User: How does this minibinder sit on its target, an MFT-like protein from flowering plants?
Target: MAASVDPLVVGRVIGEVLDMFVPSVNMSVYYGPKHVTNGCDIKPSMAVNPPKITLTGHTDELYTLIMIDPDAPSPSEPSMREWIHWMVLDIPGGTNPTRGKEILPYMGPRPPVGIHRYILVLFQQKASLGMVEQPPTRANFNTRFFAGHFNLGLPVATIYFNSQKEPANRRR
Starting binder: MSQEERDEALFQELKERLQKQTERVKASGNKKAMVVAKVQQENFEKYKGNPKLIEAPFDFFDAEIDEYIN

Modelled complex:
């Protein structure tokens, strides 16, 4: 069945974090030379800076991009689910997040324990969202509630990757 | 050291860390950092019987505070 091979279902992104949706926008994500595909591994050191993202669509369509960690601070006790790493509104279709309104600056992965999922979720807006206040904290963000509150509907694209703490190294 | 003694030592360390961070945030005058520090204090109180559950969230809150005042 399509659900049984869908990496978003296998990775429990659909179900635990997001509702089932029909993808309708291509979102491409790169950290440096690395093309991010669903379920791939990205080292924190590769993801210090925001990824290069491009999305399809017409320039009069507006999109919201968020990046979340549902496994914070650890997968076994995710008491801060979801930790929001990035929020950009009003991104014109066919462009990239630098053309949008950044509500919450990019914070790279810093998983202290275990393997965490980092989920980039794209929503199509019905209109400019106007003045959206930054969340008071990155902790315990609720993606479903946010999407419902701003009438964003279901996601139009989602990509996730896995990341875990890197072995310590000594700088010489 | 007994497990109780190790837990108490960790709790005292986290309490001192919270006090230092609260003072640092107050000195900064940054209102957004003050909101995060309040959430950090609430987390400390919520889990004071289990200091390991305090510790990992503290690192996340410290990173968020650093974002505002550094």
């Amino acid at each position: 069945m399509a659900a049984s091979v869908d990496p978003l279902v296998v990775g429990r992104v659909i179900g635990e974090v997001l509702d089932m949706f029909v993808p309708s926008v291509n979102m491409s994500v790169y950290y440096g030379p690395k093309h991010v595909t669903n379920g791939c591994d990205i080292k924190p050191s590769m993801a210090v800076n925001p990824p290069k993202i491009t999305l399809t669509g017409h320039t009069d369509e507006l999109y919201t991009l968020i990046m979340i960690d549902p496994d914070a601070p650890s997968p076994s006790e995710p008491s801060m689910r979801e930790w929001i790493h990035w929020m950009v509104l009003d991104i014109p279709g066919g462009t990239n997040p630098t053309r949008g309104k950044e509500i919450l600056p990019y914070m790279g992965p810093r998983p202290p324990v275990g393997i965490h999922r980092y989920i980039l979720v794209l929503f199509q807006q019905k209109a400019s969202l106007g003045m959206v206040e930054q969340p008071p904290t990155r902790a315990n963000f609720n993606t479903r509630f946010f999407a419902g509150h701003f009438n964003l509907g279901l996601p139009v694209a989602t990509i996730y990757f896995n990341s875990q703490k890197e072995p310590a190294n000594r700088r010489r | 050291m007994s497990q109780e003694e190790r837990d108490e030592a960790l709790f005292q360390e986290l309490k001192e860390r919270l006090q230092k961070q609260t003072e640092r945030v107050k000195a900064s005058g940054n209102k957004k950092a003050m909101v995060v520090a309040k959430v950090q204090q609430e987390n400390f109180e919520k889990y004071k019987g289990n200091p390991k559950l305090i510790e990992a969230p503290f690192d996340f809150f410290d990173a968020e505070i650093d974002e505002y005042i550094n």

Expert: Every structure and outcome here comes from computation, with nothing measured. The binder's third helix makes most of the interface. Its F60 nestles among target A72, P73, M80, W83 and P112, while its E64 hydrogen-bonds to target T137 and the R138 backbone. From helix 2, V35 and V39 rest on target P136 and T137.

User: What does A56I/E64H/E67R do?

Expert: Predicted affinity is much lower, with no reliable pose. These helix 3 replacements enlarge the alanine against target P73 and remove both acids near target R138, but their effects cannot be separated.

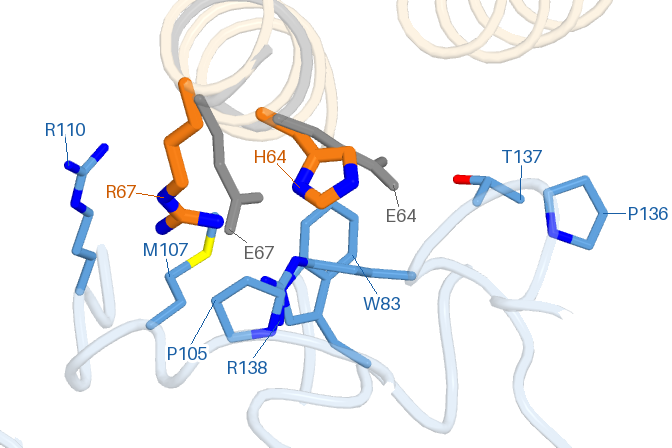
E64H/E67R overlaid on the earlier pose near target W83, T137 and R138, with old side chains gray, new ones orange and target residues blue. Throughout, dashed lines are the polar contacts of just the one model drawn; only those that persist from model to model count as bonds in the text.

User: And A56S alone?

Expert: It lowers predicted affinity. The mutant's placement is uncertain, but a polar hydroxyl may suit the ring of target P73 less well than alanine's methyl does.

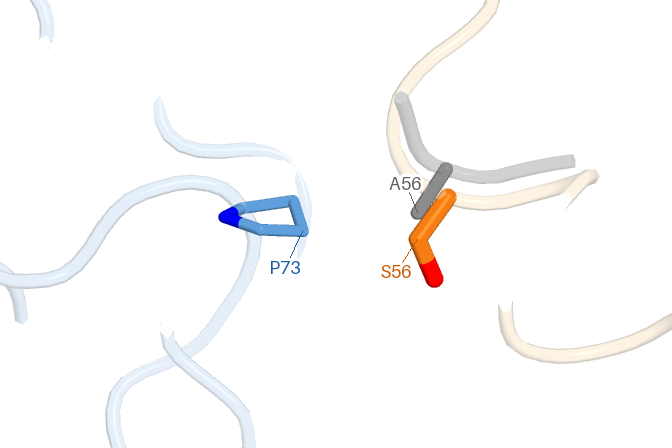
A56S beside target P73.

User: What about E67K?

Expert: Predicted affinity is far lower, and no dependable pose emerges. Binder E67 forms a salt bridge with target R138, so lysine probably turns attraction into repulsion.

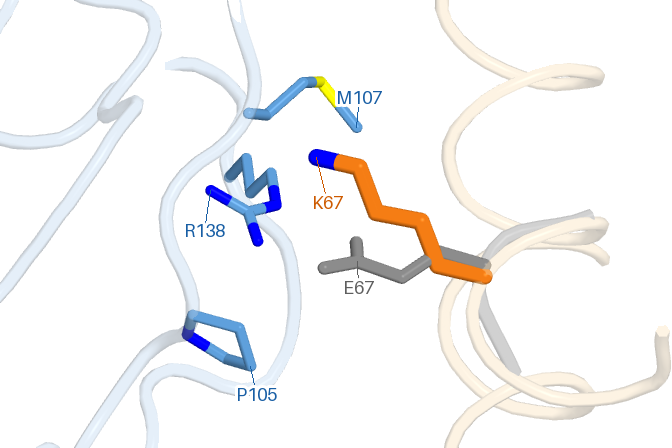
E67K overlaid on the earlier pose near target P105, M107 and R138.

User: How does Y47R/L53K/A56M fare?

Expert: Its predicted affinity is much lower. Originally, binder Y47 grazes target S79, while L53 and A56 lie against target E77 and P73. Without a trustworthy pose, the cause stays open.

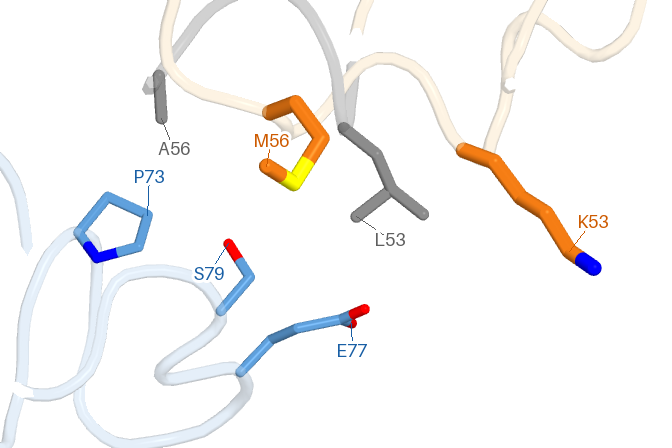
L53K/A56M overlaid on the earlier pose near target P73, E77 and S79.

User: And V35R, in helix 2?

Expert: Predicted affinity is lower. Valine offers target P136 a compact nonpolar surface that a long, charged arginine may not match, though the new arrangement is unclear.

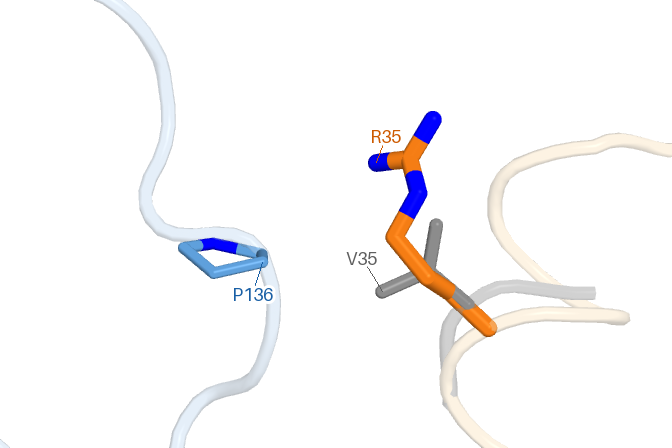
V35R beside target P136.

User: What happens with F60W/E64L/Y68I?

Expert: This mutant has far lower predicted affinity and no settled pose. Leucine and isoleucine cannot make the original side-chain hydrogen bonds to target T137, R138 and Q134, and tryptophan may crowd the patch around target W83.

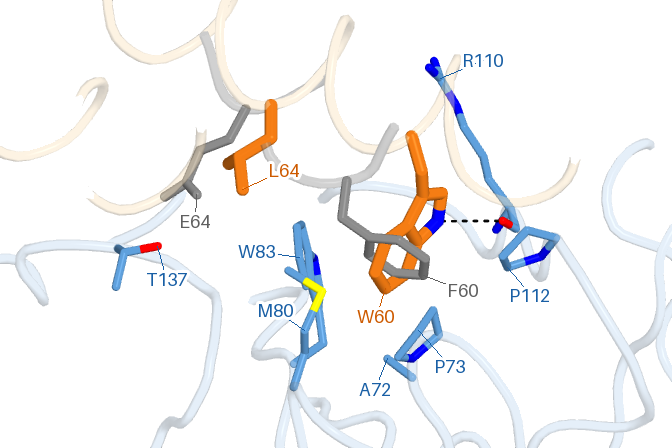
F60W/E64L near target P73, M80, W83 and T137.

User: What does F61A do?

Expert: It leaves predicted affinity much lower and the pose uncertain. The binder's phenylalanine covers target M80 and A139, and alanine is probably too short to replace that packing.

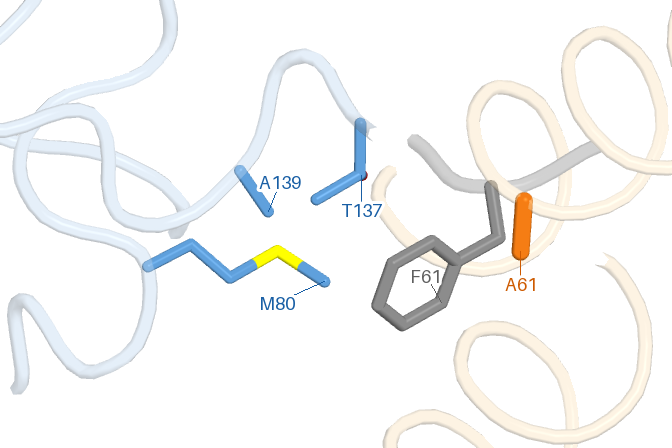
F61A near target M80, T137 and A139.

User: And L53M/A56P/F61N?

Expert: Predicted affinity is far lower. The original residues touch target E77, P73, M80 and A139, while the new ones cannot be placed reliably. Proline might distort helix 3, and asparagine gives up an aromatic surface.

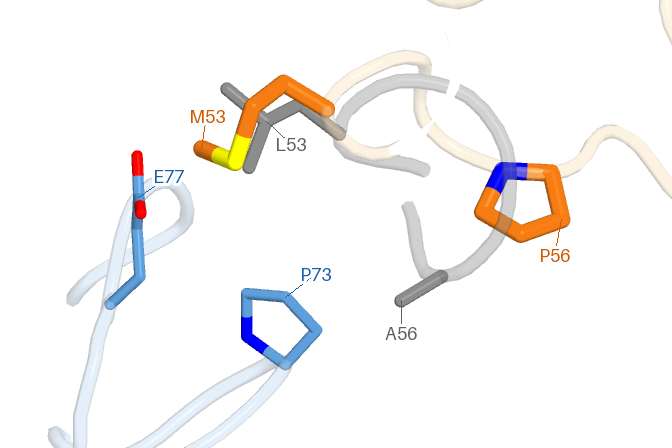
L53M/A56P overlaid on the earlier pose near target P73 and E77.

User: How about V39Y/A56Y/E64F?

Expert: Predicted affinity is much lower, so the start remains the running best. No convincing pose appears. The added rings may crowd target T137 and P73, and phenylalanine cannot supply the hydrogen bonds of binder E64.

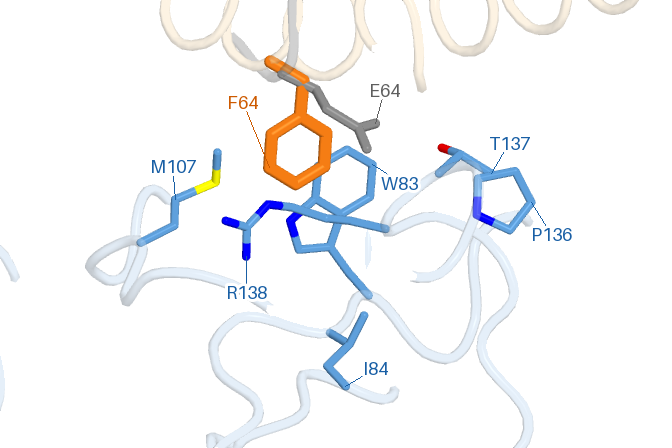
E64F overlaid on the earlier pose near target W83, T137 and R138.

User: What about F60M/A63L/E67M?

Expert: Predicted affinity is much higher, making this the running best. Binder M60 keeps phenylalanine's contacts except target M80. L63 rests on target M107, which alanine only brushes, and M67 trades the salt bridge for packing against target P105, M107 and R138. Binder N43 and F61 also gain contact with target M80 and W83, respectively. Broader nonpolar coverage plausibly helps, though no single replacement can take the credit.

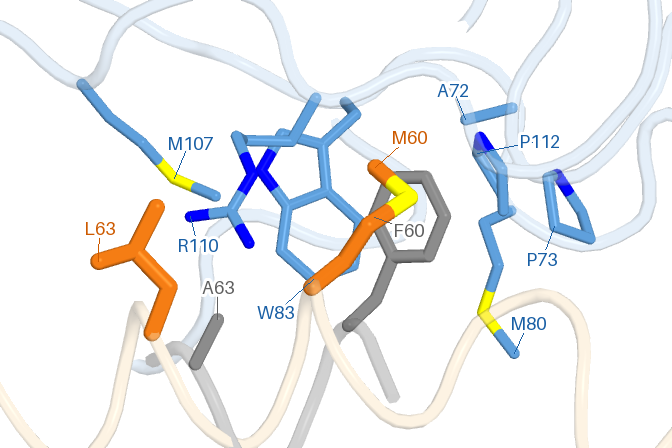
F60M/A63L near target P73, W83, M107 and P112.

User: From there, what does V39L/Y47R/M60L do?

Expert: It gives far lower predicted affinity despite new contacts. Binder L39 adds target P136, R47 hydrogen-bonds to target S79, and D59 pairs with target K165. However, L60 loses target A72, and binder V35, N43 and F61 lose target P136, M80 and W83, respectively. The lost packing may outweigh the gains.

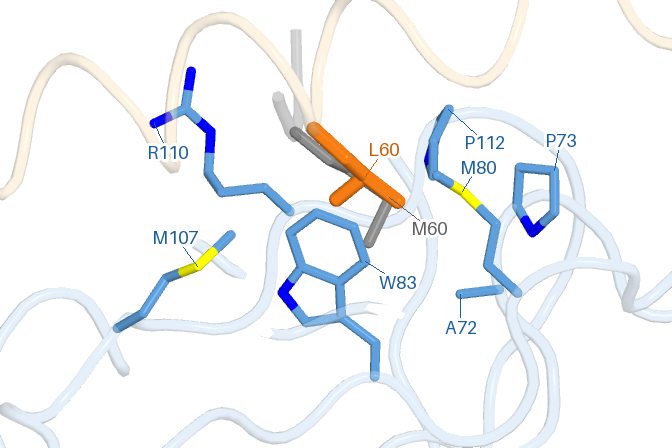
M60L near target A72, P73, W83 and P112.

User: And K32S/F61K/M67I?

Expert: Predicted affinity is much lower, with the pose in doubt. In the running best, K32 hydrogen-bonds to target Q134, F61 lies on target M80 and W83, and M67 reaches target P105. Putting a charge in phenylalanine's nonpolar site is one possible cause.

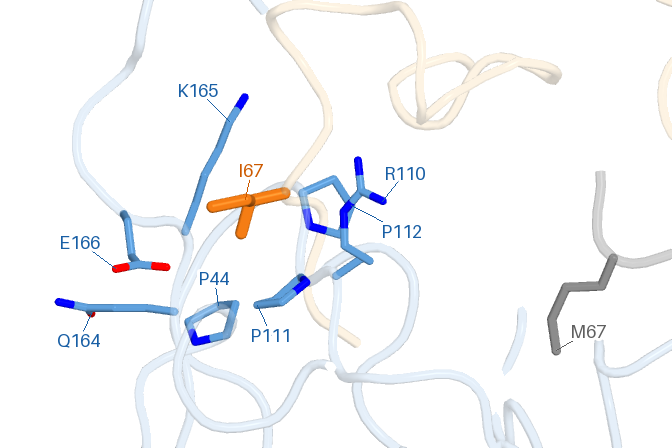
M67I overlaid on the earlier pose, with target residues including R110, P112 and K165.

User: What does K26E change?

Expert: Predicted affinity is about the same, and the replacement is not kept. This helix 1 position makes no lasting target contact with either charge.

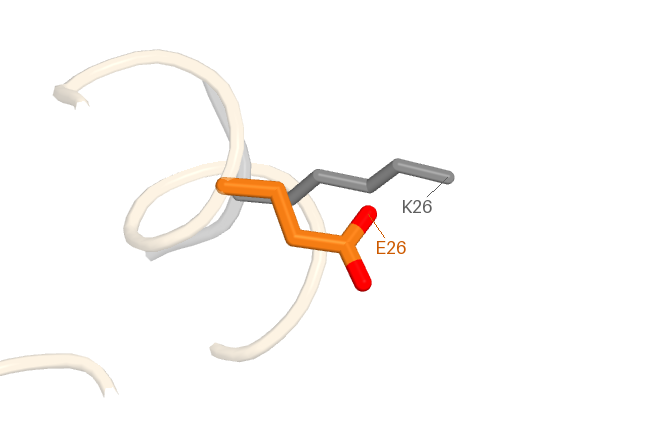
K26E, with no target residue close enough to draw.

User: How does V35I/L53I/A56D fare?

Expert: Its predicted affinity is far lower. Binder I35 still meets target P136, but I53 only skims target E77, and D56 touches target V113 instead of P73. Binder M60 exchanges target A72 for M107, and binder N43 loses target M80. An acid among nonpolar residues may be costly, though its effect is not isolated.

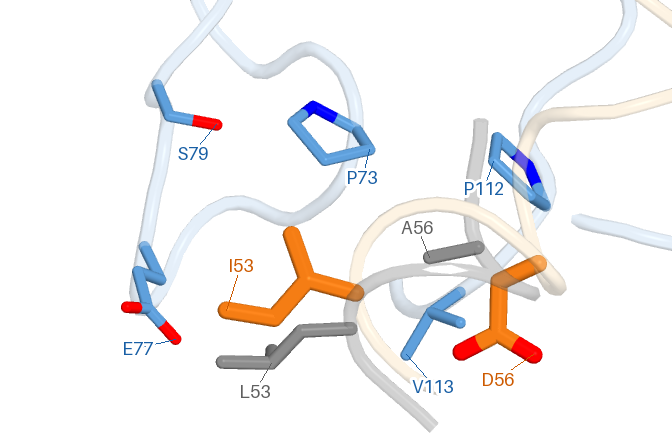
L53I/A56D near target P73, E77 and V113.

User: And L63R?

Expert: Predicted affinity is higher, so R63 joins the running best. Arginine keeps the contact with target M107, adds packing against target R110 and hydrogen-bonds to the target's G108 backbone. These gains apparently outweigh having R110's positive charge nearby.

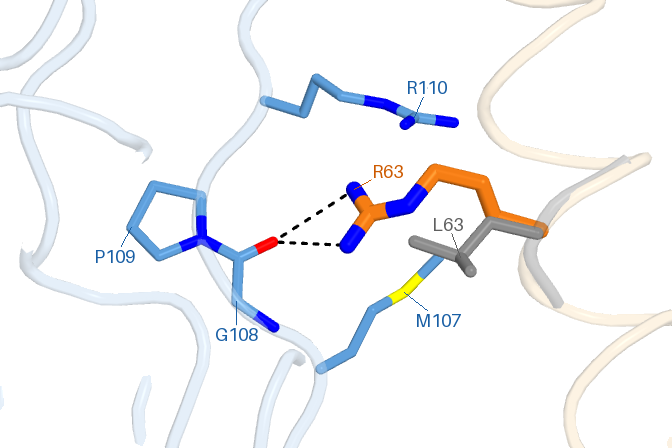
L63R near target M107, G108, P109 and R110.

User: What about K32R?

Expert: Predicted affinity is essentially unchanged, so lysine stays. Binder K32 now only grazes target Q134, whereas arginine hydrogen-bonds to it and to the target backbone at Q134 and P135. The contacts do not explain why this brings no benefit.

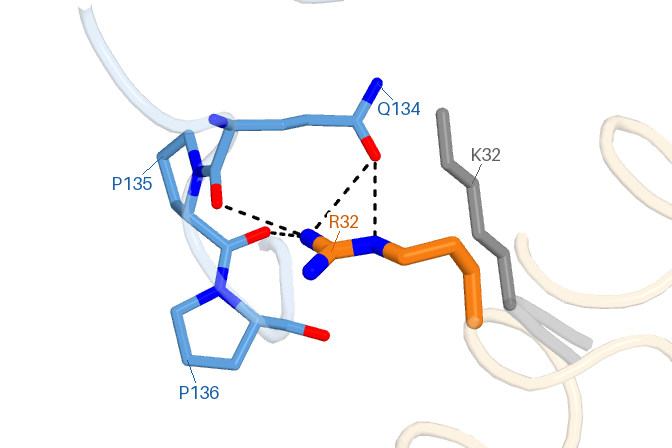
K32R near target Q134, P135 and P136.

User: What does P57Q do?

Expert: This mutant has higher predicted affinity and becomes the running best. Glutamine gives up proline's contact with target P73, keeps M80 and hydrogen-bonds to S79. Nearby, binder Y47 and L53 settle against target S79 and P73, and binder N50 hydrogen-bonds to target E77. The gain may reflect a closer fit along this target loop.

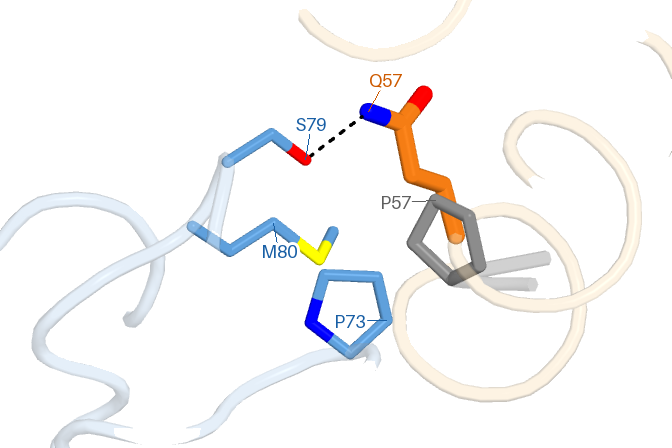
P57Q near target P73, S79 and M80.

User: And Y47S/M60V/E64M?

Expert: Predicted affinity is much lower, without a credible pose. The shorter serine and valine may fall short of target S79 and the W83 patch, while methionine cannot reproduce glutamate's hydrogen bonds to target T137 and R138.

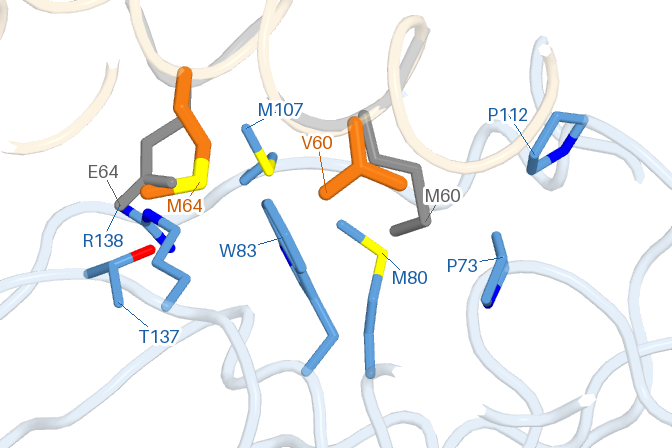
M60V/E64M overlaid on the earlier pose near target P73, W83, T137 and R138.

User: Which design is best overall, and what does this target want?

Expert: The best carries P57Q/F60M/A63R/E67M, with a confidently modelled interface and much higher predicted affinity than the start.
Its sequence: MSQEERDEALFQELKERLQKQTERVKASGNKKAMVVAKVQQENFEKYKGNPKLIEAQFDMFDREIDMYIN

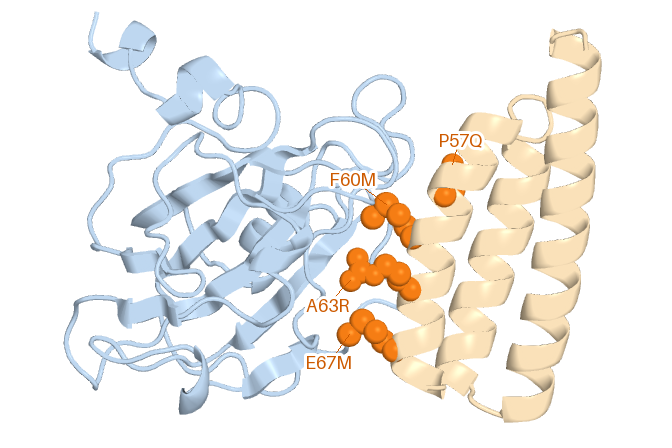
The whole complex, with the target pale blue, the binder pale orange and side chains that differ from the start as orange spheres.

The predictions favor a nonpolar face on binder helix 3: small A56 against target P73, M60 amid target A72, P73, M80, W83 and P112, aromatic F61 on target M80, W83 and A139, and M67 on target P105 and M107. The evidence for both methionines comes only from combined replacements.

Around that face, they favor long polar side chains that both pack and hydrogen-bond: Q57 to target S79, R63 to the target's G108 backbone, and E64 to target T137 and the R138 backbone, although E64 is never replaced alone. On helix 2, compact V35 and V39 cover target P136 and T137.

The predictions argue against serine at binder position 56, alanine at 61, arginine at 35 and lysine at 67, facing target R138. Bulky or charged residues at 56 also look unfavorable, though only in combinations. Extra hydrogen bonds, as at binder position 32, do not guarantee higher predicted affinity.